The target, a DUF1934 domain-containing protein from Ligilactobacillus: MNKIALLEDDKTVKLSIPRGYYVFAEMSTMADFNVKMILCDAQSQKVSFEGERQSKDALPPIRGFYQCDYDETELHIHIEDGIDLDLRVDSTDLYDQNEELAVRTVTAVGRDLADDKYNDFMLHLTIMRCNDL

The starting design, an 80-residue minibinder: MDELIKDYKAYLPDDGSEIVLISILKFPNRVTINFLKVTPDKVFLVYLDFDKDDNLIDSDFPSFDKDDFKDVIEALKKRQ

Modelled complex:
Amino acid sequence: MNKIALLEDDKTVKLSIPRGYYVFAEMSTMADFNVKMILCDAQSQKVSFEGERQSKDALPPIRGFYQCDYDETELHIHIEDGIDLDLRVDSTDLYDQNEELAVRTVTAVGRDLADDKYNDFMLHLTIMRCNDL
Amino acid sequence: MDELIKDYKAYLPDDGSEIVLISILKFPNRVTINFLKVTPDKVFLVYLDFDKDDNLIDSDFPSFDKDDFKDVIEALKKRQ
């Protein structure tokens, strides 16, 4: 599996987050519909991050922080039926001097195509290696 | 917004710590700046949230053992 993939529909994203890396999740919304986002283990469905909000106000991001202990992460985005969603997911990788992954960022940005003025939600992940020893 | 991106360090105490930028997140009516603040023993993951008028409206900084993130710090510094 590559580092980013869309699975089955436009609201599930498969992410490669290595075991032991810290994940800092920042969920932003400015939407007139409810947005719920879950990061979970693809195998067990264990939830590591959950955020839910419906607000047109410029509120601070909903934040979560965890150390990943599973191999495959799924991002699930729950929005109401009938919304024609444009979801874009991008990532960047930064490697250390030993060519090991040091930092990965993931940005998932969603827009309701019926309201073509701005992005309605965003999830930003900062994924950082932890050197336990 | 553009001046804020250049000058975000002015919102931090001048305490000799090293500041290592991670990311700048632009969202409608909001900007978030994420960075590491590095002291001799600790690394702090810091975020600064600004509204559309460049007012600082939220911040926090969880901390970690510096040695746990030495490779991350070096990689981020090389990116600059």

The site was a face of target strands bordered by loops. The binder's strands lay against target F24, E26, R63, F65 and H124, reaching out to the loop at A58 to P61. Its second helix met the hydrophobic target residues Y22, L94, V103 and M128, along with the loop beginning at R129. All the structures and changes in binding described here came from computation, not measurement.

## Step 1: R30Y/L36Y

The predicted affinity of the R30Y/L36Y variant, set against the starting design, came out behind. On the binder's second strand, R30 had hydrogen-bonded to the backbone of target A58 and L59. Tyrosine kept the packing on target P60 and P61 but lost those bonds, while Y36 gained contact with target M128. The lost bonds may have mattered, though either edit could have been responsible.

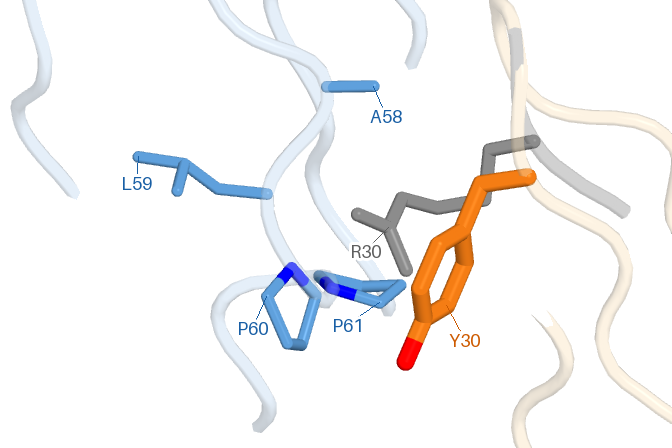
R30Y beside target A58, L59, P60 and P61, with the old side chain gray, the new one orange and the target's residues blue. Throughout, dashed lines are the polar contacts of just the one model drawn; the text counts only contacts that most of the models share.

## Step 2: V72A

The binder was modified through V72A, and its predicted affinity held steady. In the second helix, valine had touched target A102, V103, M128 and R129, whereas alanine reached only M128. Despite its many neighbours, the larger side chain appeared dispensable.

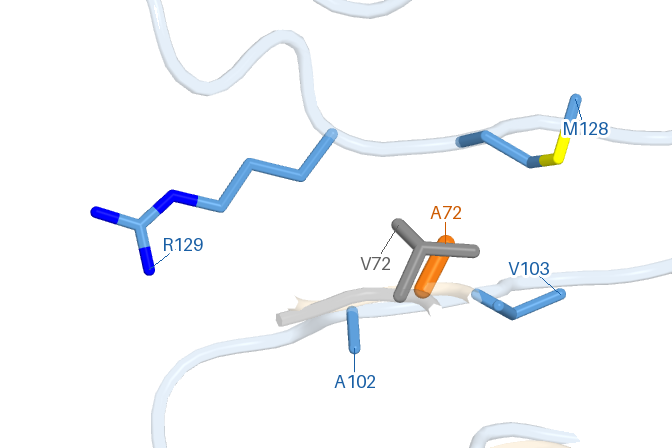
V72A with target A102, V103, M128 and R129.

## Step 3: L25N/D49E

A quick pass on L25N/D49E: it seemed to hurt predicted binding. On the first strand, N25 stayed against target H124 and added a hydrogen bond to target E26. On the third, E49 preserved the salt bridge to target R63. These contacts did not explain the decline, though burying a polar group in place of leucine can be costly.

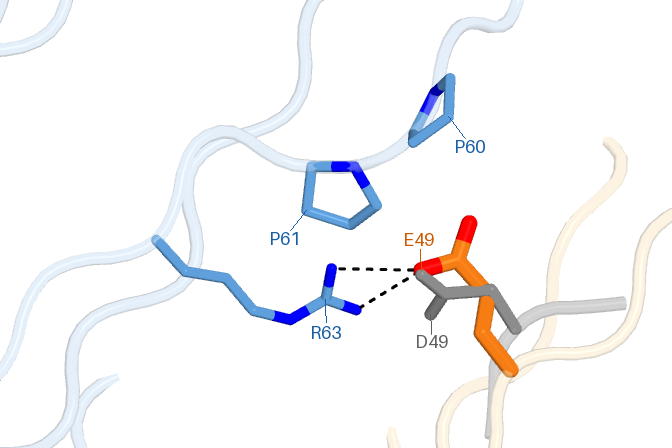
D49E with target P60, P61 and R63.

## Step 4: N29L

Set against the current lead, still the starting design, N29L came out even in computed affinity. This binder loop residue had only grazed target M30 and A58, and leucine settled against A58. A small hydrophobic contact at the rim apparently offered little.

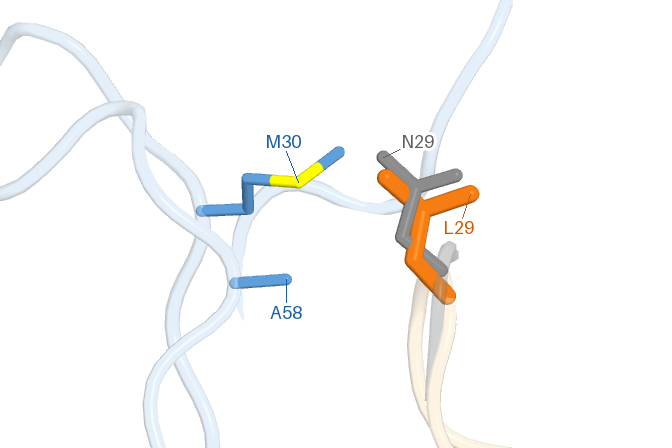
N29L near target M30 and A58.

## Step 5: N29R

With N29R at the same loop position, modelled affinity stayed level. Arginine also rested on target A58 and formed no salt bridge. Neutral polar, hydrophobic and charged side chains had all fared alike, suggesting a permissive position.

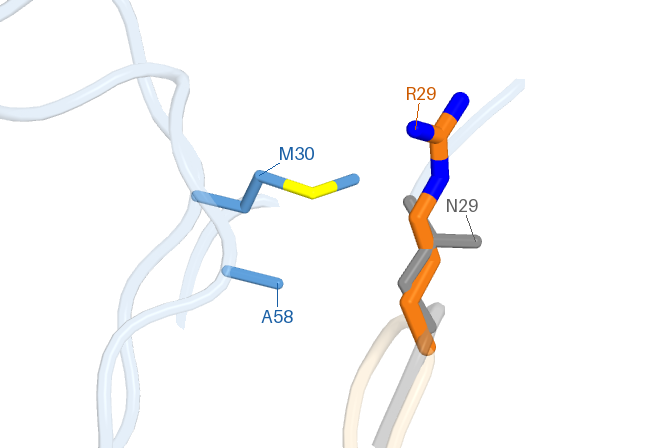
N29R near target M30 and A58.

## Step 6: L45E/F64Y

A look at L45E/F64Y: it seemed to hurt predicted binding badly. L45, on the binder's third strand, had lain against target F24 and F65, and the binder's loop residue F64 had also touched F65. The variant could not be placed reliably on the target, so its contacts were unknown. Burying a charge against aromatic rings was a plausible cause, but the tyrosine could also have contributed.

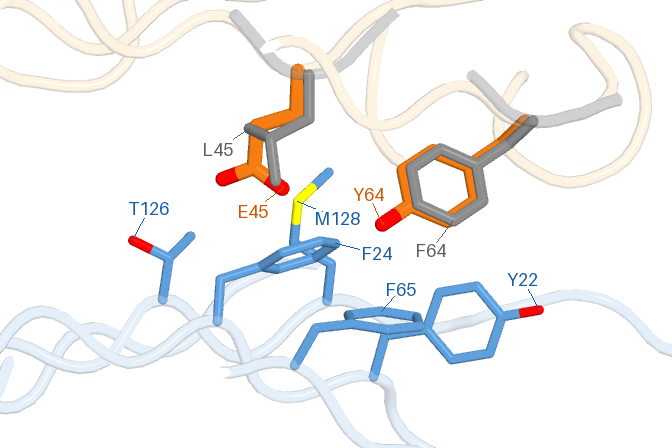
L45E/F64Y with target Y22, F24, F65, T126 and M128.

## Step 7: L76F/R79L

The expected affinity of L76F/R79L came out even with the current lead. In the second helix, F76 covered target L94 and V103 as leucine had, and L79 took over arginine's contact with L94. This patch seemed to accept different nonpolar surfaces without rewarding the exchange.

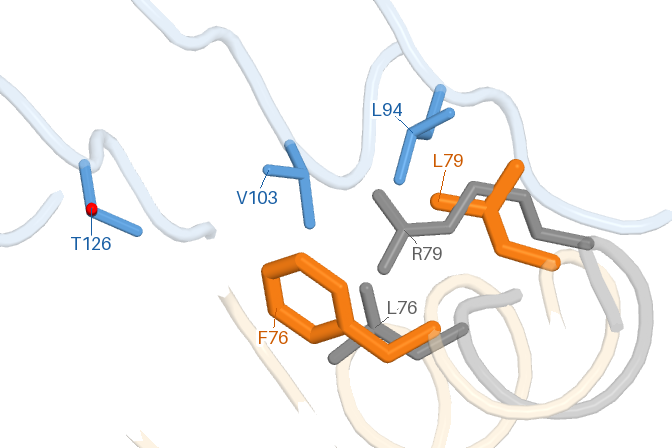
L76F/R79L with target L94, V103 and T126.

## Step 8: F64Y/A75K

The binder was altered through F64Y/A75K, and its predicted affinity fell sharply. Y64 still touched target F65. In the second helix, A75 had contacted only target L94, while lysine also reached Y95, D96 and A102 and hydrogen-bonded to the Y95 backbone.

The added contacts gave no clear reason for the drop. Lysine may have crowded the helix, or the tyrosine hydroxyl may have suited its hydrophobic surroundings poorly. F64Y was shared with step 6, but neither step isolated it.

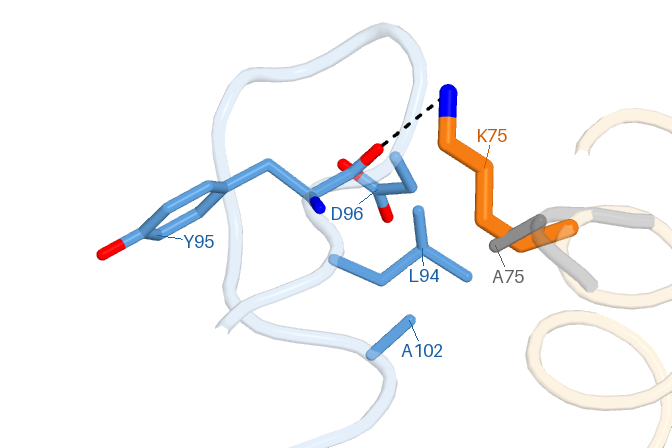
A75K with target L94, Y95, D96 and A102.

## Step 9: T32S/K78F

A quick check of T32S/K78F: it seemed neutral for modelled binding. On the second strand, serine hydrogen-bonded to target R63, which threonine had only brushed. In the second helix, K78 had scarcely reached target Q97, and phenylalanine found no lasting partner. Both positions looked peripheral.

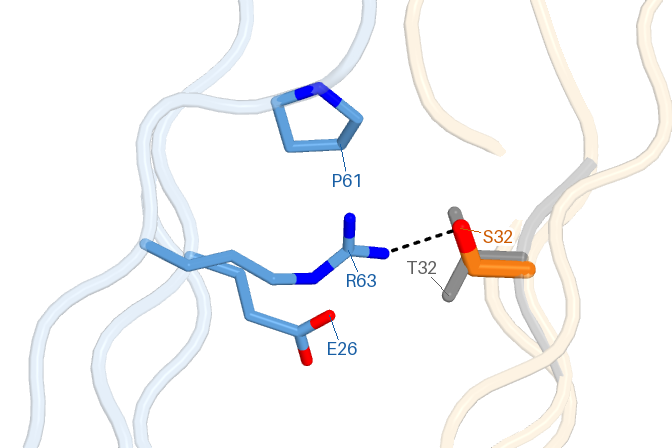
T32S with target E26, P61 and R63.

## Step 10: Y47E

The computed affinity of Y47E roughly matched that of the current lead. This third-strand tyrosine had leaned on target F24 and R63. Glutamate exchanged that packing for a salt bridge with R63, but also brought negative charge close to target E26. The gains and costs may have cancelled.

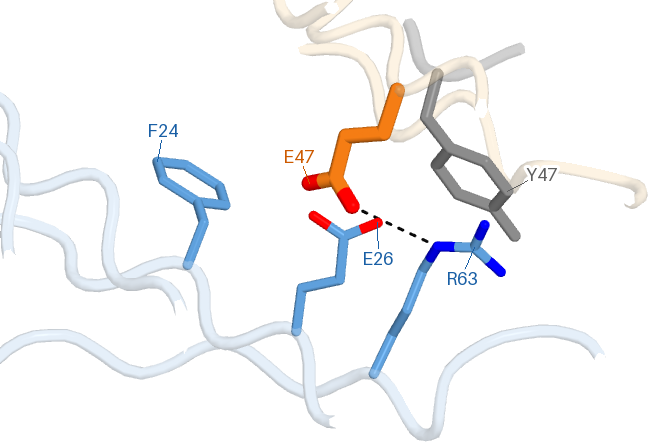
Y47E with target F24, E26 and R63.

## Step 11: D71T

After D71T in the second helix, predicted affinity held steady. Aspartate had formed a salt bridge with target R129 while sitting near the like-charged target D96. Threonine touched D96 and retained hydrogen bonding to target N131. Removing an attraction and a repulsion together probably left the balance unchanged.

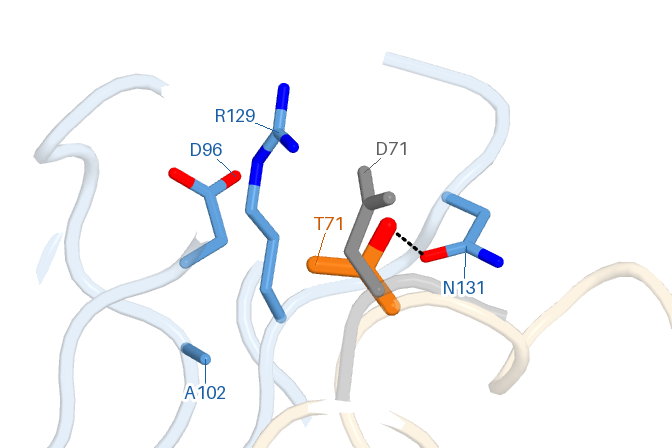
D71T with target D96, A102, R129 and N131.

## Step 12: F64T/K70Q

A pass on F64T/K70Q: it seemed to make little difference to computed binding. Threonine gave up the binder loop's contact with target F65, and position 70 in the second helix had no consistent partner before or after. The aromatic ring at 64 therefore looked unnecessary.

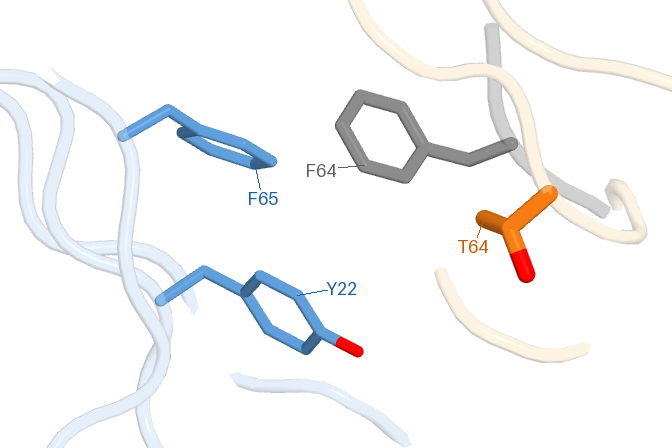
F64T with target Y22 and F65.

## Step 13: F64M

The predicted affinity of F64M, set against the current lead, came out ahead. Methionine packed against target F65, as phenylalanine had. Elsewhere, binder N29 gained contacts with target M30, K56 and A58, but those had also appeared in steps 2 and 12 without a benefit.

The contacts thus left the cause open. A flexible, nonpolar side chain may have fitted better than a rigid ring while keeping the reach that threonine lacked. F64M was carried forward as the current lead.

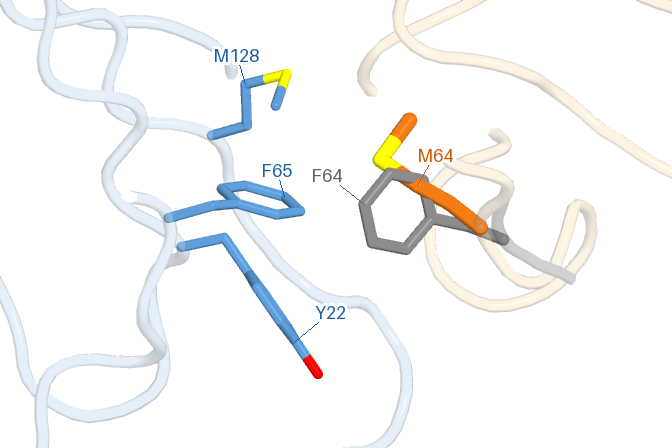
F64M with target Y22, F65 and M128.

## Step 14: N34K

The F64M design was modified through N34K, and its modelled affinity fell. On the second strand, asparagine had hydrogen-bonded to target E26. Lysine made a salt bridge with E26 and a hydrogen bond to target T126. Stripping water from a charged group within the interface may have cost more than those interactions repaid.

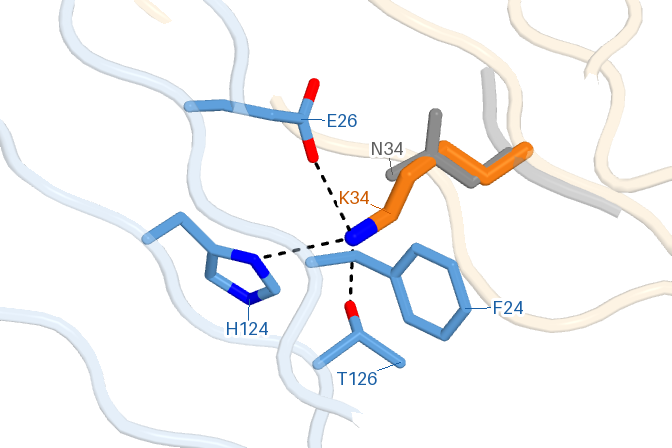
N34K with target F24, E26, H124 and T126.

## Step 15: L25V/D68S

A quick look at L25V/D68S: it seemed neutral for predicted binding. Valine preserved the first strand's contact with target H124. In the second helix, serine kept the backbone hydrogen bond to target N131 and added another, while losing contact with target C130. It also removed a negative charge near target D132, yet the pair brought no net gain.

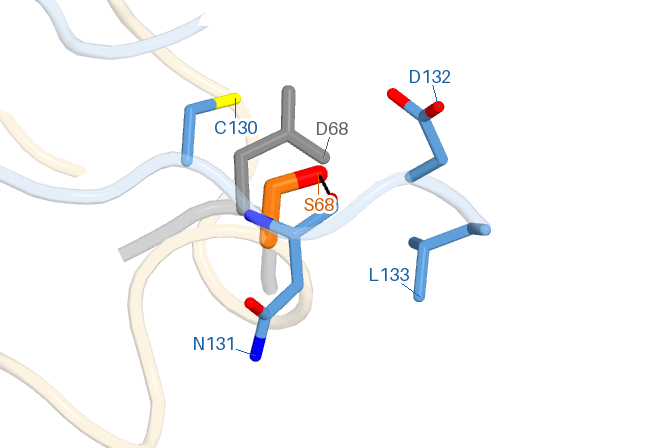
D68S with target C130, N131, D132 and L133.

## Step 16: F61E/D68K

Against the current lead, F61E/D68K came out ahead in computed affinity. Binder loop position 61 had no stable target contact with either side chain. K68 kept the backbone bond to target N131, removed the like-charge pairing with target D132, and extended its packing from C130 to N131 and L133.

Since serine had also removed that charge, lysine's longer reach or positive charge offered a likelier explanation, though F61E could have contributed. Both edits joined F64M in the current lead.

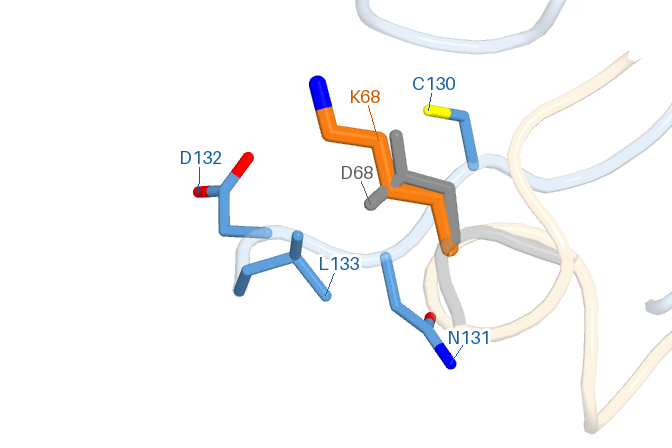
D68K with target C130, N131, D132 and L133.

## Step 17: D7K

With D7K added, the binder's expected affinity stayed about the same. Neither aspartate nor lysine at this first-helix position engaged the target, so the charge reversal was probably too remote to matter.

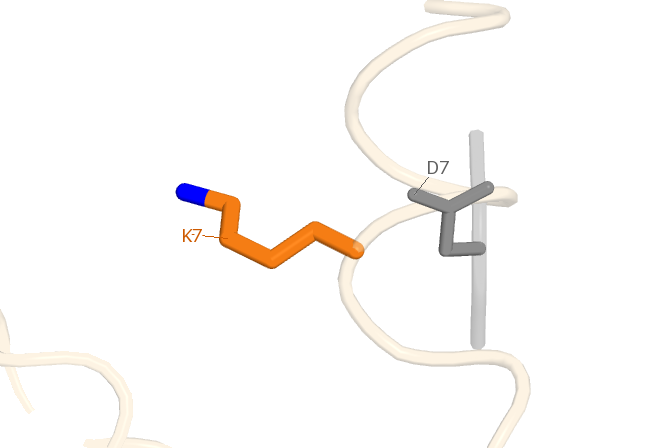
D7K, with no target residue close enough to be drawn.

## Step 18: R30I/F69L

A check of R30I/F69L: it seemed to leave predicted binding unchanged. In the current lead, R30 hydrogen-bonded to target S28 and touched target P61. Isoleucine lost the bond but lay against target A58, P60 and P61. In the second helix, F69 had spanned target Y22, M128, R129 and C130, while leucine reached only Y22. Either both edits were tolerated or one offset the other.

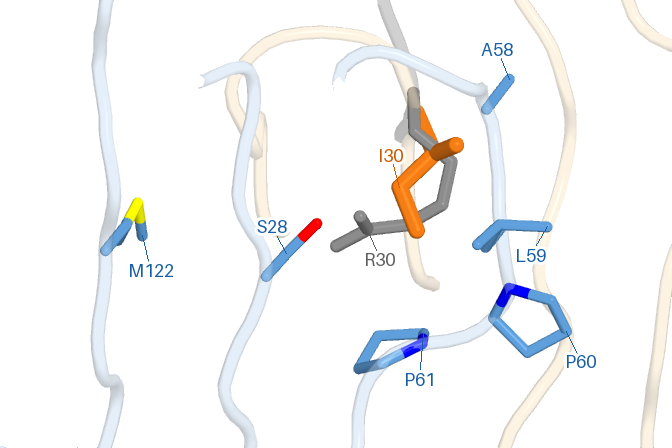
R30I with target S28, A58, L59, P60, P61 and M122.

## What the predictions favored

The best design overall carried F61E/F64M/D68K: MDELIKDYKAYLPDDGSEIVLISILKFPNRVTINFLKVTPDKVFLVYLDFDKDDNLIDSDEPSMDKDKFKDVIEALKKRQ

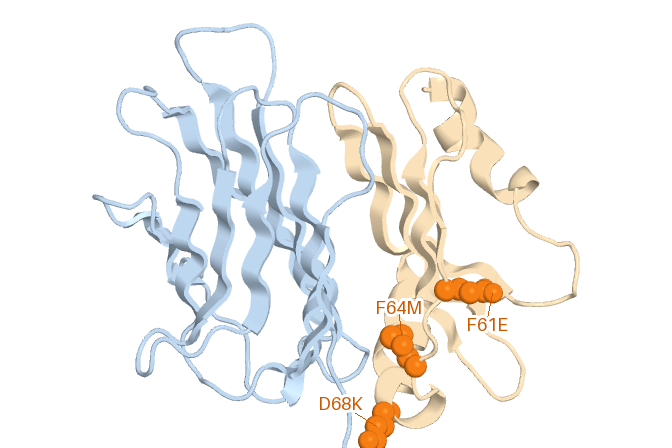
The final complex, with the target pale blue, the binder pale orange and side chains that differ from the start as orange spheres.

This design was predicted to bind far better than the start. Its interface rested largely on hydrophobic packing: binder L45, Y47 and M64 covered the patch at target F24 and F65, while binder F69, V72 and L76 lay across target Y22, M128, V103 and L94. Binder L25 and F27 met target H124 and M122, respectively. Among the polar links, binder N34 paired with target E26, and binder D49 with target R63.

The predictions favored flexible, nonpolar methionine at binder position 64 and neutral asparagine over lysine at 34. Alongside F61E, they also favored lysine at 68, stretched along the target's C130 to L133 loop. Binder positions 29, 47, 71 and 72 tolerated the single edits tried without benefiting from them.

They argued against N34K and, less specifically because the edits came in pairs, against R30Y/L36Y and L25N/D49E. The combinations most worth avoiding put tyrosine at 64 together with a charge at 45 or 75, both facing hydrophobic target surface. On this target, extra contacts or a new salt bridge alone were a poor guide to predicted affinity.